Student: The target is a NUDIX hydrolase from the Terrabacteria group: MTVRCIMVFLYKWQNGEPRYLLLKRNPKLGGYWQPVTGFIDEPETNRHAALRELTEETGIEEYERVTDPNHYFFFDMNGTSCSVSVLAVEVTDPPEIEISFEHTECKWLSYEEARQTLYWENNVETLDKLHQQLLAQGKH

The starting nanobody, numbered sequentially, is: EVQLVESGGGLVQTGDSLRLSCAASGSTVSLRRSAWFRQAPGKQRELVARVGRRNITSYADFAKVRFTISRDTAKQTVYLQMSSLRPEDTAVYYCAVAVNGVSYWGQGTQVTVSS

Co-folded model of the target and the binder:
């Protein structure tokens, strides 16, 4: 049985380049840097799950758009196969991030910094694909 | 400042129900953002259920139907009602609350489900 999960890259444009929000998991939960993640609660859509988890983990309630990089992957979580759907959310002049108890820190990072900071290779690969897509589209 | 004490764990059989309690103490403690996590031996600690912003509850997939998180603010207590327990639910269960950007965690209560 495969569990459905969502991964959300929150980004903003700064000096013509995207900057990405990463969150550091609480040491009790692994202590690694990641984007926003969570479970998809049936029957909700990927978009609804993404926005719900984004608000819970960052406090962000207002955003410009949701972007789909057309990317997903699988991983093993405690012996359970997990399917991860990916979405990106753009913000303009976001308020201070209000992290939840699942994380202890957050940072707005450039693409290069985010690539070096992410712990999981599948997260890096996802970021790479998203970044190329955003550069091709440009800032609106 | 904030201390959390879990109770209600124990040894039960497959199919049983169990109610975990998490008593919060300290000065004024907000239970607005509360959660239960669990950790089985050799595995990472994982979310079971949470009450987050705007009173939105969320559950891990394995808990959606069988577990219910609730709170009693008068008693400063967070509960996890577990039903239809399975051996796979065997773990140490931890309570967590977030207050002013700081996470507090209990020491855990053991739940063991035999076949």

Tutor: Every structure and binding outcome here is a computer prediction, not a measurement.

Student: Before I order R53F, R54K and A98S together, do they hurt binding?

Tutor: No, they are predicted to help, and this becomes the parent sequence. In CDR2, Phe53 gives up arginine's salt bridge to target Glu98 but still rests against Thr55, while Lys54 keeps the bridge to Glu61. In CDR3, Ser98 touches target Phe101, as alanine did. No single edit can take the credit.

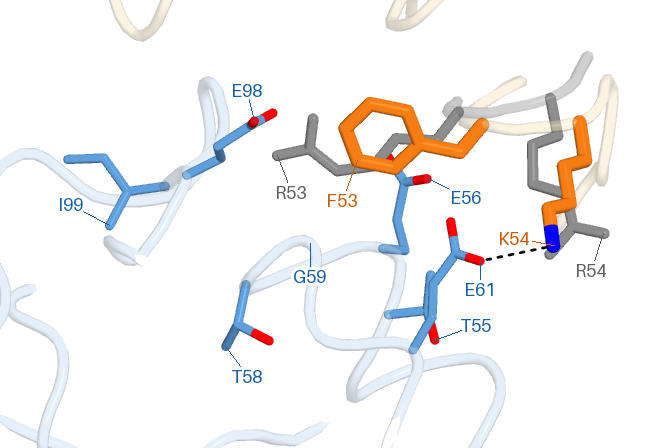
R53F and R54K near target Thr55, Glu56 and Glu61, with old side chains gray, new ones orange and target residues blue. Here and below, any dashes link polar atoms that lie close in one sampled model; the text goes by what most predictions agree on, which may be fewer bonds.

Student: Do R33L, R50K and K54Q weaken or strengthen the grip?

Tutor: They strengthen it in the model, and all carry forward. In CDR1, Leu33 trades hydrogen bonds to the target's backbone for packing against Glu56 and Phe101. Lys50 bridges target Glu53, Glu56 and Glu57, where arginine reached Glu53, Glu57 and Glu102. Gln54 loses the Glu61 bridge, which seems dispensable.

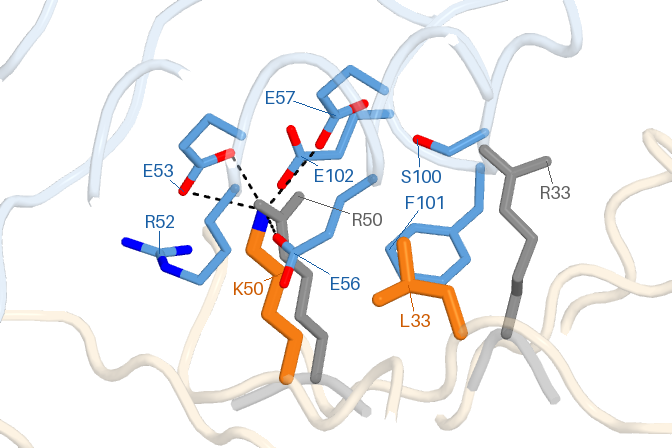
R50K and R33L near target Glu53, Glu56, Glu57 and Phe101.

Student: Would S103K hurt the grip?

Tutor: Yes, predicted binding is far weaker, with no reliable placement of the binder. In the parent sequence, CDR3's Ser103 lies against target Phe101 and hydrogen-bonds to its backbone. Lysine is probably too long to do the same.

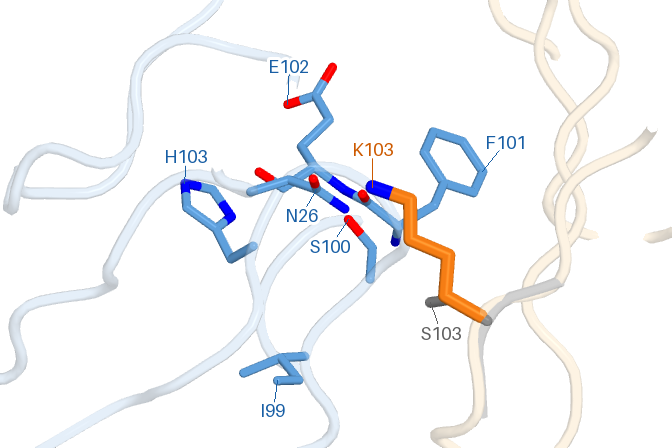
S103K, laid onto the parent's pose, near target Ser100, Phe101 and Glu102.

Student: Before ordering R32S, K50R and G101S, should I expect binding to suffer?

Tutor: Yes, badly: the model finds no convincing complex. The edits remove Arg32's bridges to target Glu61 and Glu98, replace the lysine among the glutamates, and enlarge a glycine that skirts Glu98. Earlier designs accommodated Arg50, so the culprit is unclear.

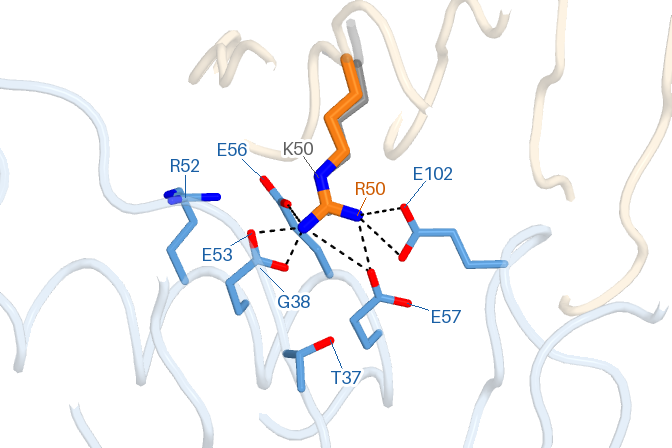
K50R near target Arg52, Glu53, Glu56 and Glu57.

Student: Do R32F, T57V and V97L loosen or tighten the hold?

Tutor: Neither, by prediction, so the parent sequence stays. Phe32 drops both of arginine's salt bridges, while binder positions 57 and 97 remain marginal to the interface. Elsewhere, Lys50 gains contact with target Phe101, perhaps compensating.

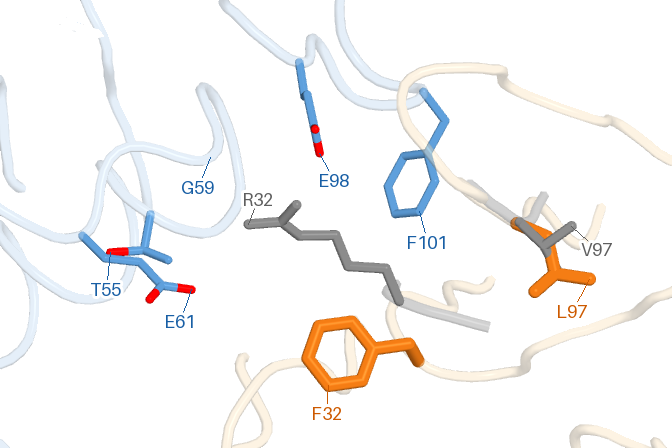
R32F and V97L near target Glu61, Glu98 and Phe101.

Student: Would G101D with S103P harm binding?

Tutor: Yes, the computed loss is large. Asp101 puts a negative charge beside target Glu98, which also loses its bridge to Arg32. Pro103 still touches target Phe101 but cannot donate serine's hydrogen bond. Either edit could be responsible.

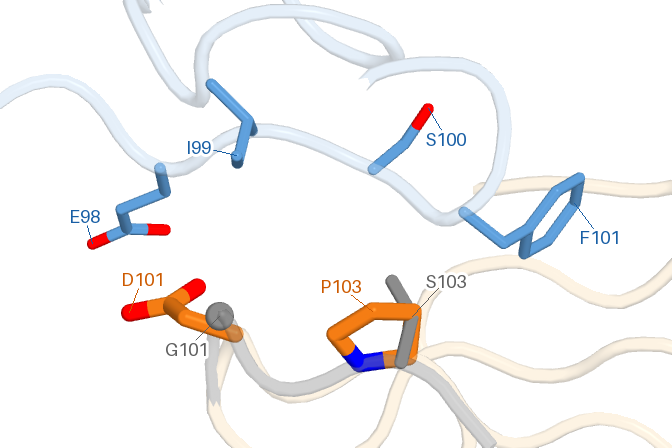
S103P and G101D near target Glu98 and Phe101.

Student: Before R32F, F53R and S103V go on the order sheet, do they hurt?

Tutor: Yes, predicted binding suffers greatly, and no pose is trustworthy. Phe32 was tolerated before, so suspicion falls on replacing Phe53, which rests on target Thr55, or losing the hydroxyl of Ser103 beside target Phe101.

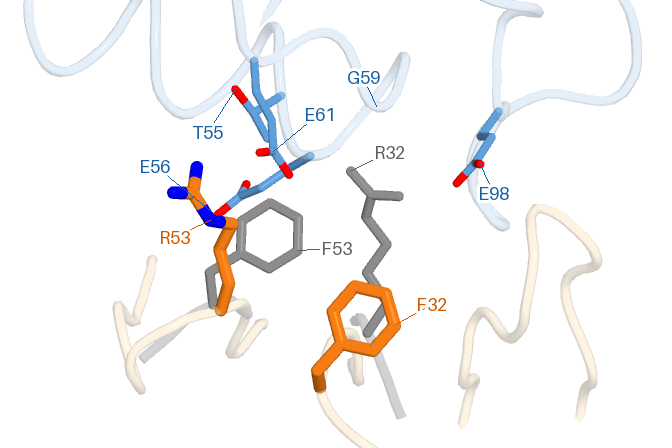
F53R and R32F, laid onto the parent's pose, near target Thr55, Glu61 and Glu98.

Student: Do R32G, S58R and S103D weaken or strengthen the grip?

Tutor: They weaken it sharply in the model, leaving the pose uncertain. They remove Arg32's bridges and the serines that hydrogen-bond to target Asp41 and Phe101. Replacing Ser103 again accompanies a large loss, though it is not isolated here.

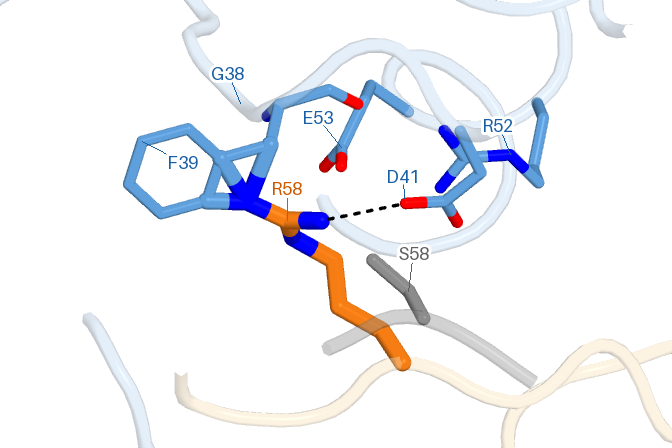
S58R near target Phe39, Asp41 and Arg52.

Student: Would Y59L hurt the grip?

Tutor: No, binding is expected to hold steady, and the parent sequence stays. Both side chains only graze target Phe39 and Asp41, so the ring seems to add little. Arg32's bridge to Glu98 disappears without evident cost.

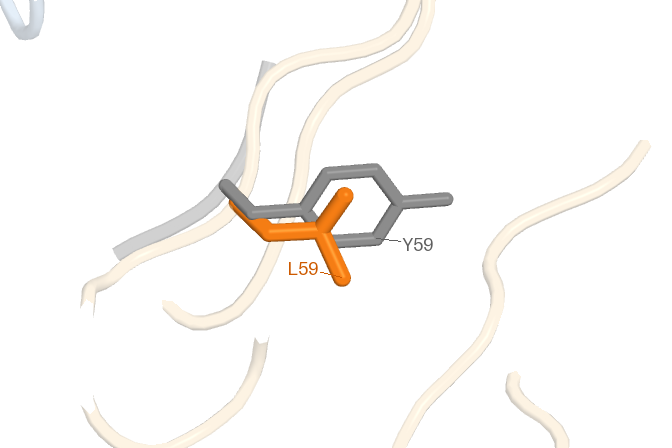
Y59L, with no target residue close enough to draw.

Student: Before I order S58G, does it hurt binding?

Tutor: Yes, predicted binding suffers. Ser58 in CDR2 hydrogen-bonds to target Asp41, whereas glycine hardly reaches it. Having no side chain probably costs contact and may loosen the backbone.

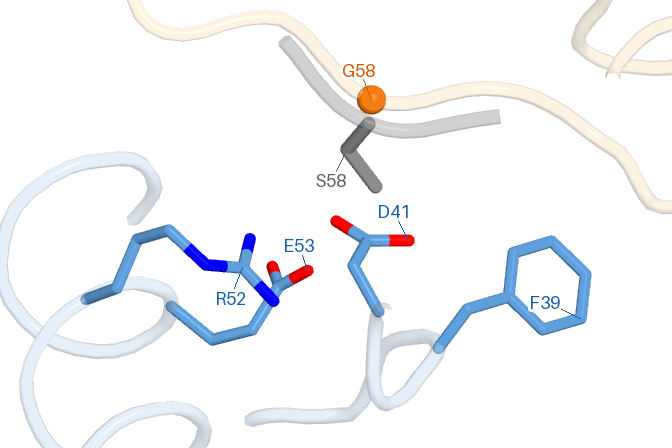
S58G near target Phe39 and Asp41.

Student: Does R32I weaken or strengthen the hold?

Tutor: It strengthens the predicted hold and joins the parent sequence. Ile32 loses the bridges to target Glu61 and Glu98 and makes no lasting contact itself. However, Lys50 now meets target Phe101 and Phe53 engages Glu56, while Ser58 lets go of Asp41. The benefit may be indirect, through how the loops sit.

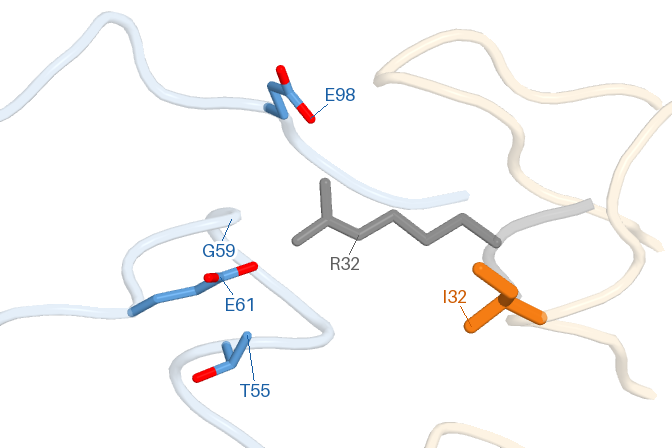
R32I near target Thr55, Glu61 and Glu98.

Student: Would L33R hurt the grip?

Tutor: Yes, modelled binding is much weaker. Arginine gains a salt bridge to target Glu98 and a hydrogen bond to Glu56's backbone, but leucine's packing against Glu56 and Phe101 goes, as does Lys50's contact with that ring. Nonpolar cover here appears worth more than another charge pair.

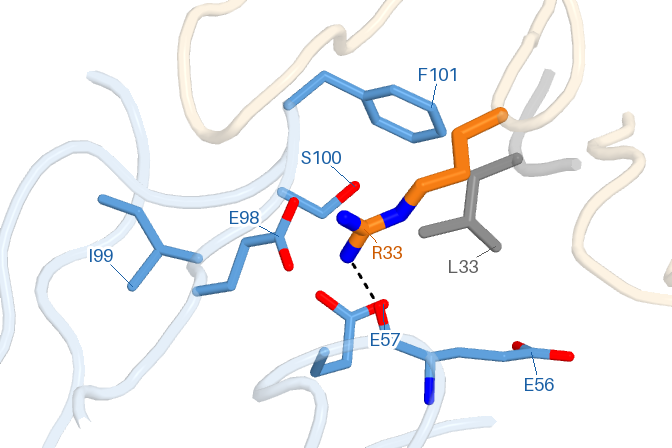
L33R near target Glu56, Glu98 and Phe101.

Student: Before I order K50M, will binding suffer?

Tutor: Yes, severely, with no credible pose predicted. Methionine is similar in length to lysine but cannot form its salt bridges to target Glu53, Glu56 and Glu57. That cluster seems to need a positive partner, despite target Arg52 nearby.

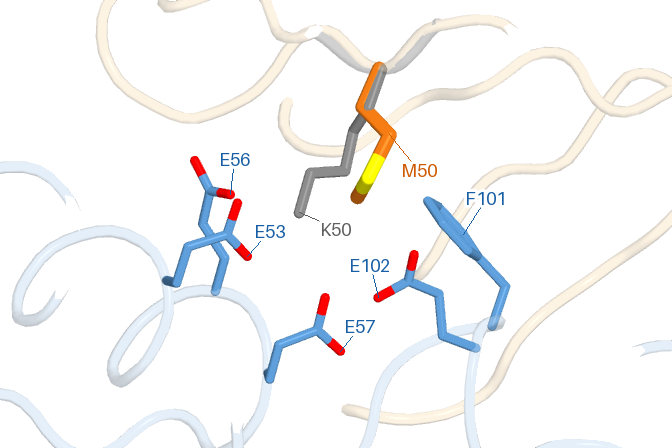
K50M, laid onto the parent's pose, near target Glu53, Glu56 and Glu57.

Student: Do G52S, F53R and G101A loosen or tighten the grip?

Tutor: They loosen it greatly, by prediction. Arg53 abandons phenylalanine's contacts with target Thr55 and Glu56 and only brushes Glu61. Ser52 stays marginal, Ala101 meets target Glu98, and Lys50 leaves target Phe101. Losing Phe53 is a plausible cause, but either glycine may matter too.

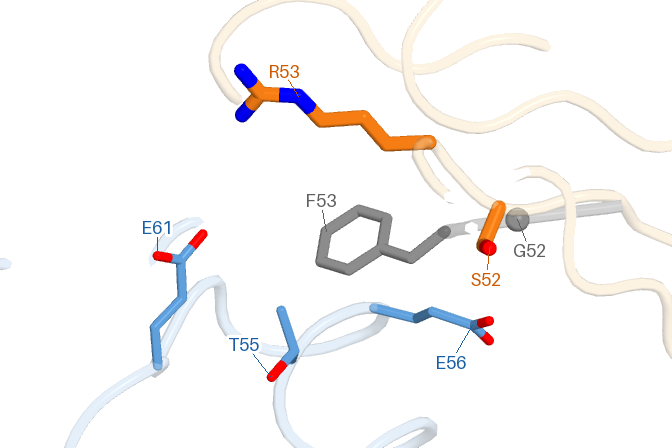
F53R and G52S near target Thr55, Glu56 and Glu61.

Student: Would S58T with N100S hurt binding?

Tutor: No, they should improve it in the model, and both carry forward. Ser58 was only grazing target Asp41, whereas Thr58 settles against Phe39, perhaps through its extra methyl group. Binder position 100 stays at the fringe of target Glu98. The contacts point to threonine, but the edits are not separated.

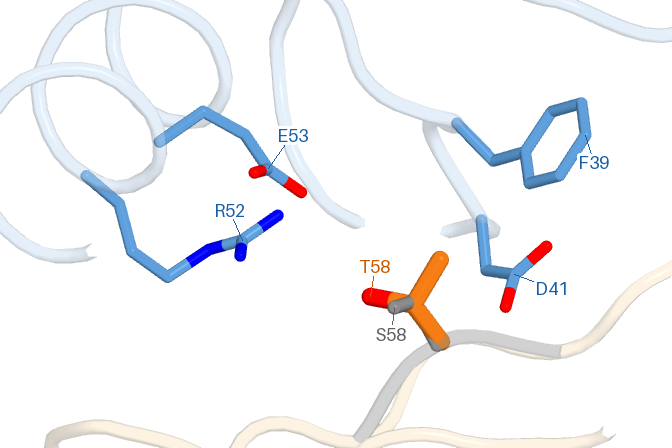
S58T near target Phe39 and Asp41.

Student: Before I order F53V with Y59W, do they hurt?

Tutor: No, they are predicted to be essentially neutral, so the parent sequence stays. Val53 keeps the packing and backbone hydrogen bond with target Glu56, and touches Arg52 instead of Thr55. Trp59 keeps a backbone hydrogen bond to Asp41 and adds contact there. Position 53 apparently need not be aromatic.

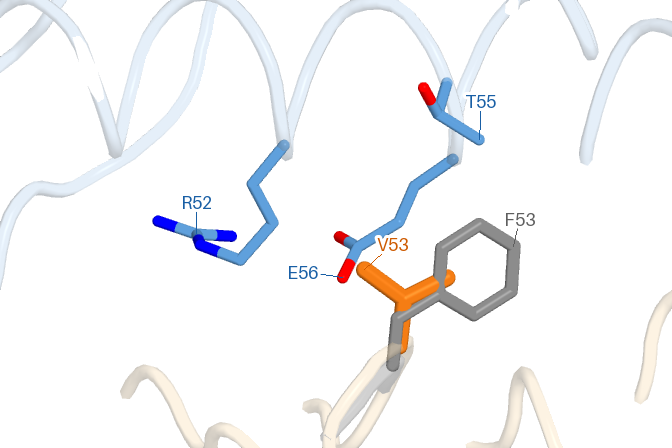
F53V near target Arg52, Thr55 and Glu56.

Student: Which design is best overall?

Tutor: The one carrying R32I, R33L, R50K, R53F, R54Q, S58T, A98S and N100S, with a confidently modelled interface and far better predicted binding than the start: EVQLVESGGGLVQTGDSLRLSCAASGSTVSLILSAWFRQAPGKQRELVAKVGFQNITTYADFAKVRFTISRDTAKQTVYLQMSSLRPEDTAVYYCAVSVSGVSYWGQGTQVTVSS

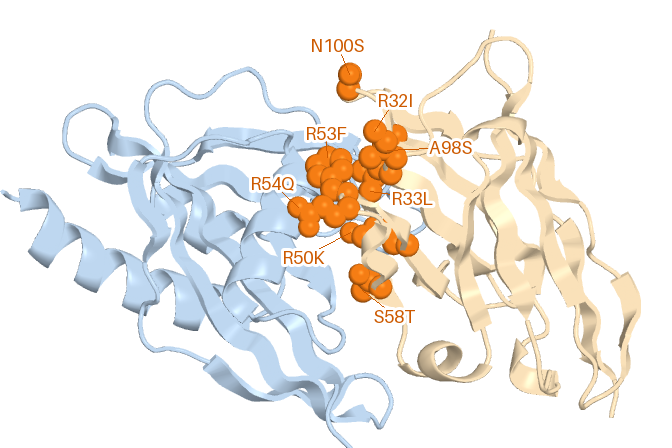
The final complex, with the target pale blue, the binder pale orange and the changed side chains as orange spheres.

Student: What does this target want from a binder?

Tutor: The predictions favor enclosing target Phe101, here with binder Leu33, Ala35, Phe37, Lys50, Ala96, Ser98, Ser103 and Trp105. Small, hydrogen-bonding Ser103 looks especially worth keeping. They also favor a positive charge at binder position 50, facing target Glu53 and Glu56.

Around that core, they favor nonpolar residues at binder positions 32, 33 and 53, and a small side chain such as threonine at 58, against target Phe39. Position 59 is tolerant. Framework residues also touch target Lys28 and Leu29, though no edit tests them.

They disfavor arginine at 33, methionine at 50 and glycine at 58. Every variant replacing binder Gly101 also fares poorly, although always alongside other edits. Extra salt bridges to target Glu61 and Glu98 do not appear worth pursuing at the expense of packing.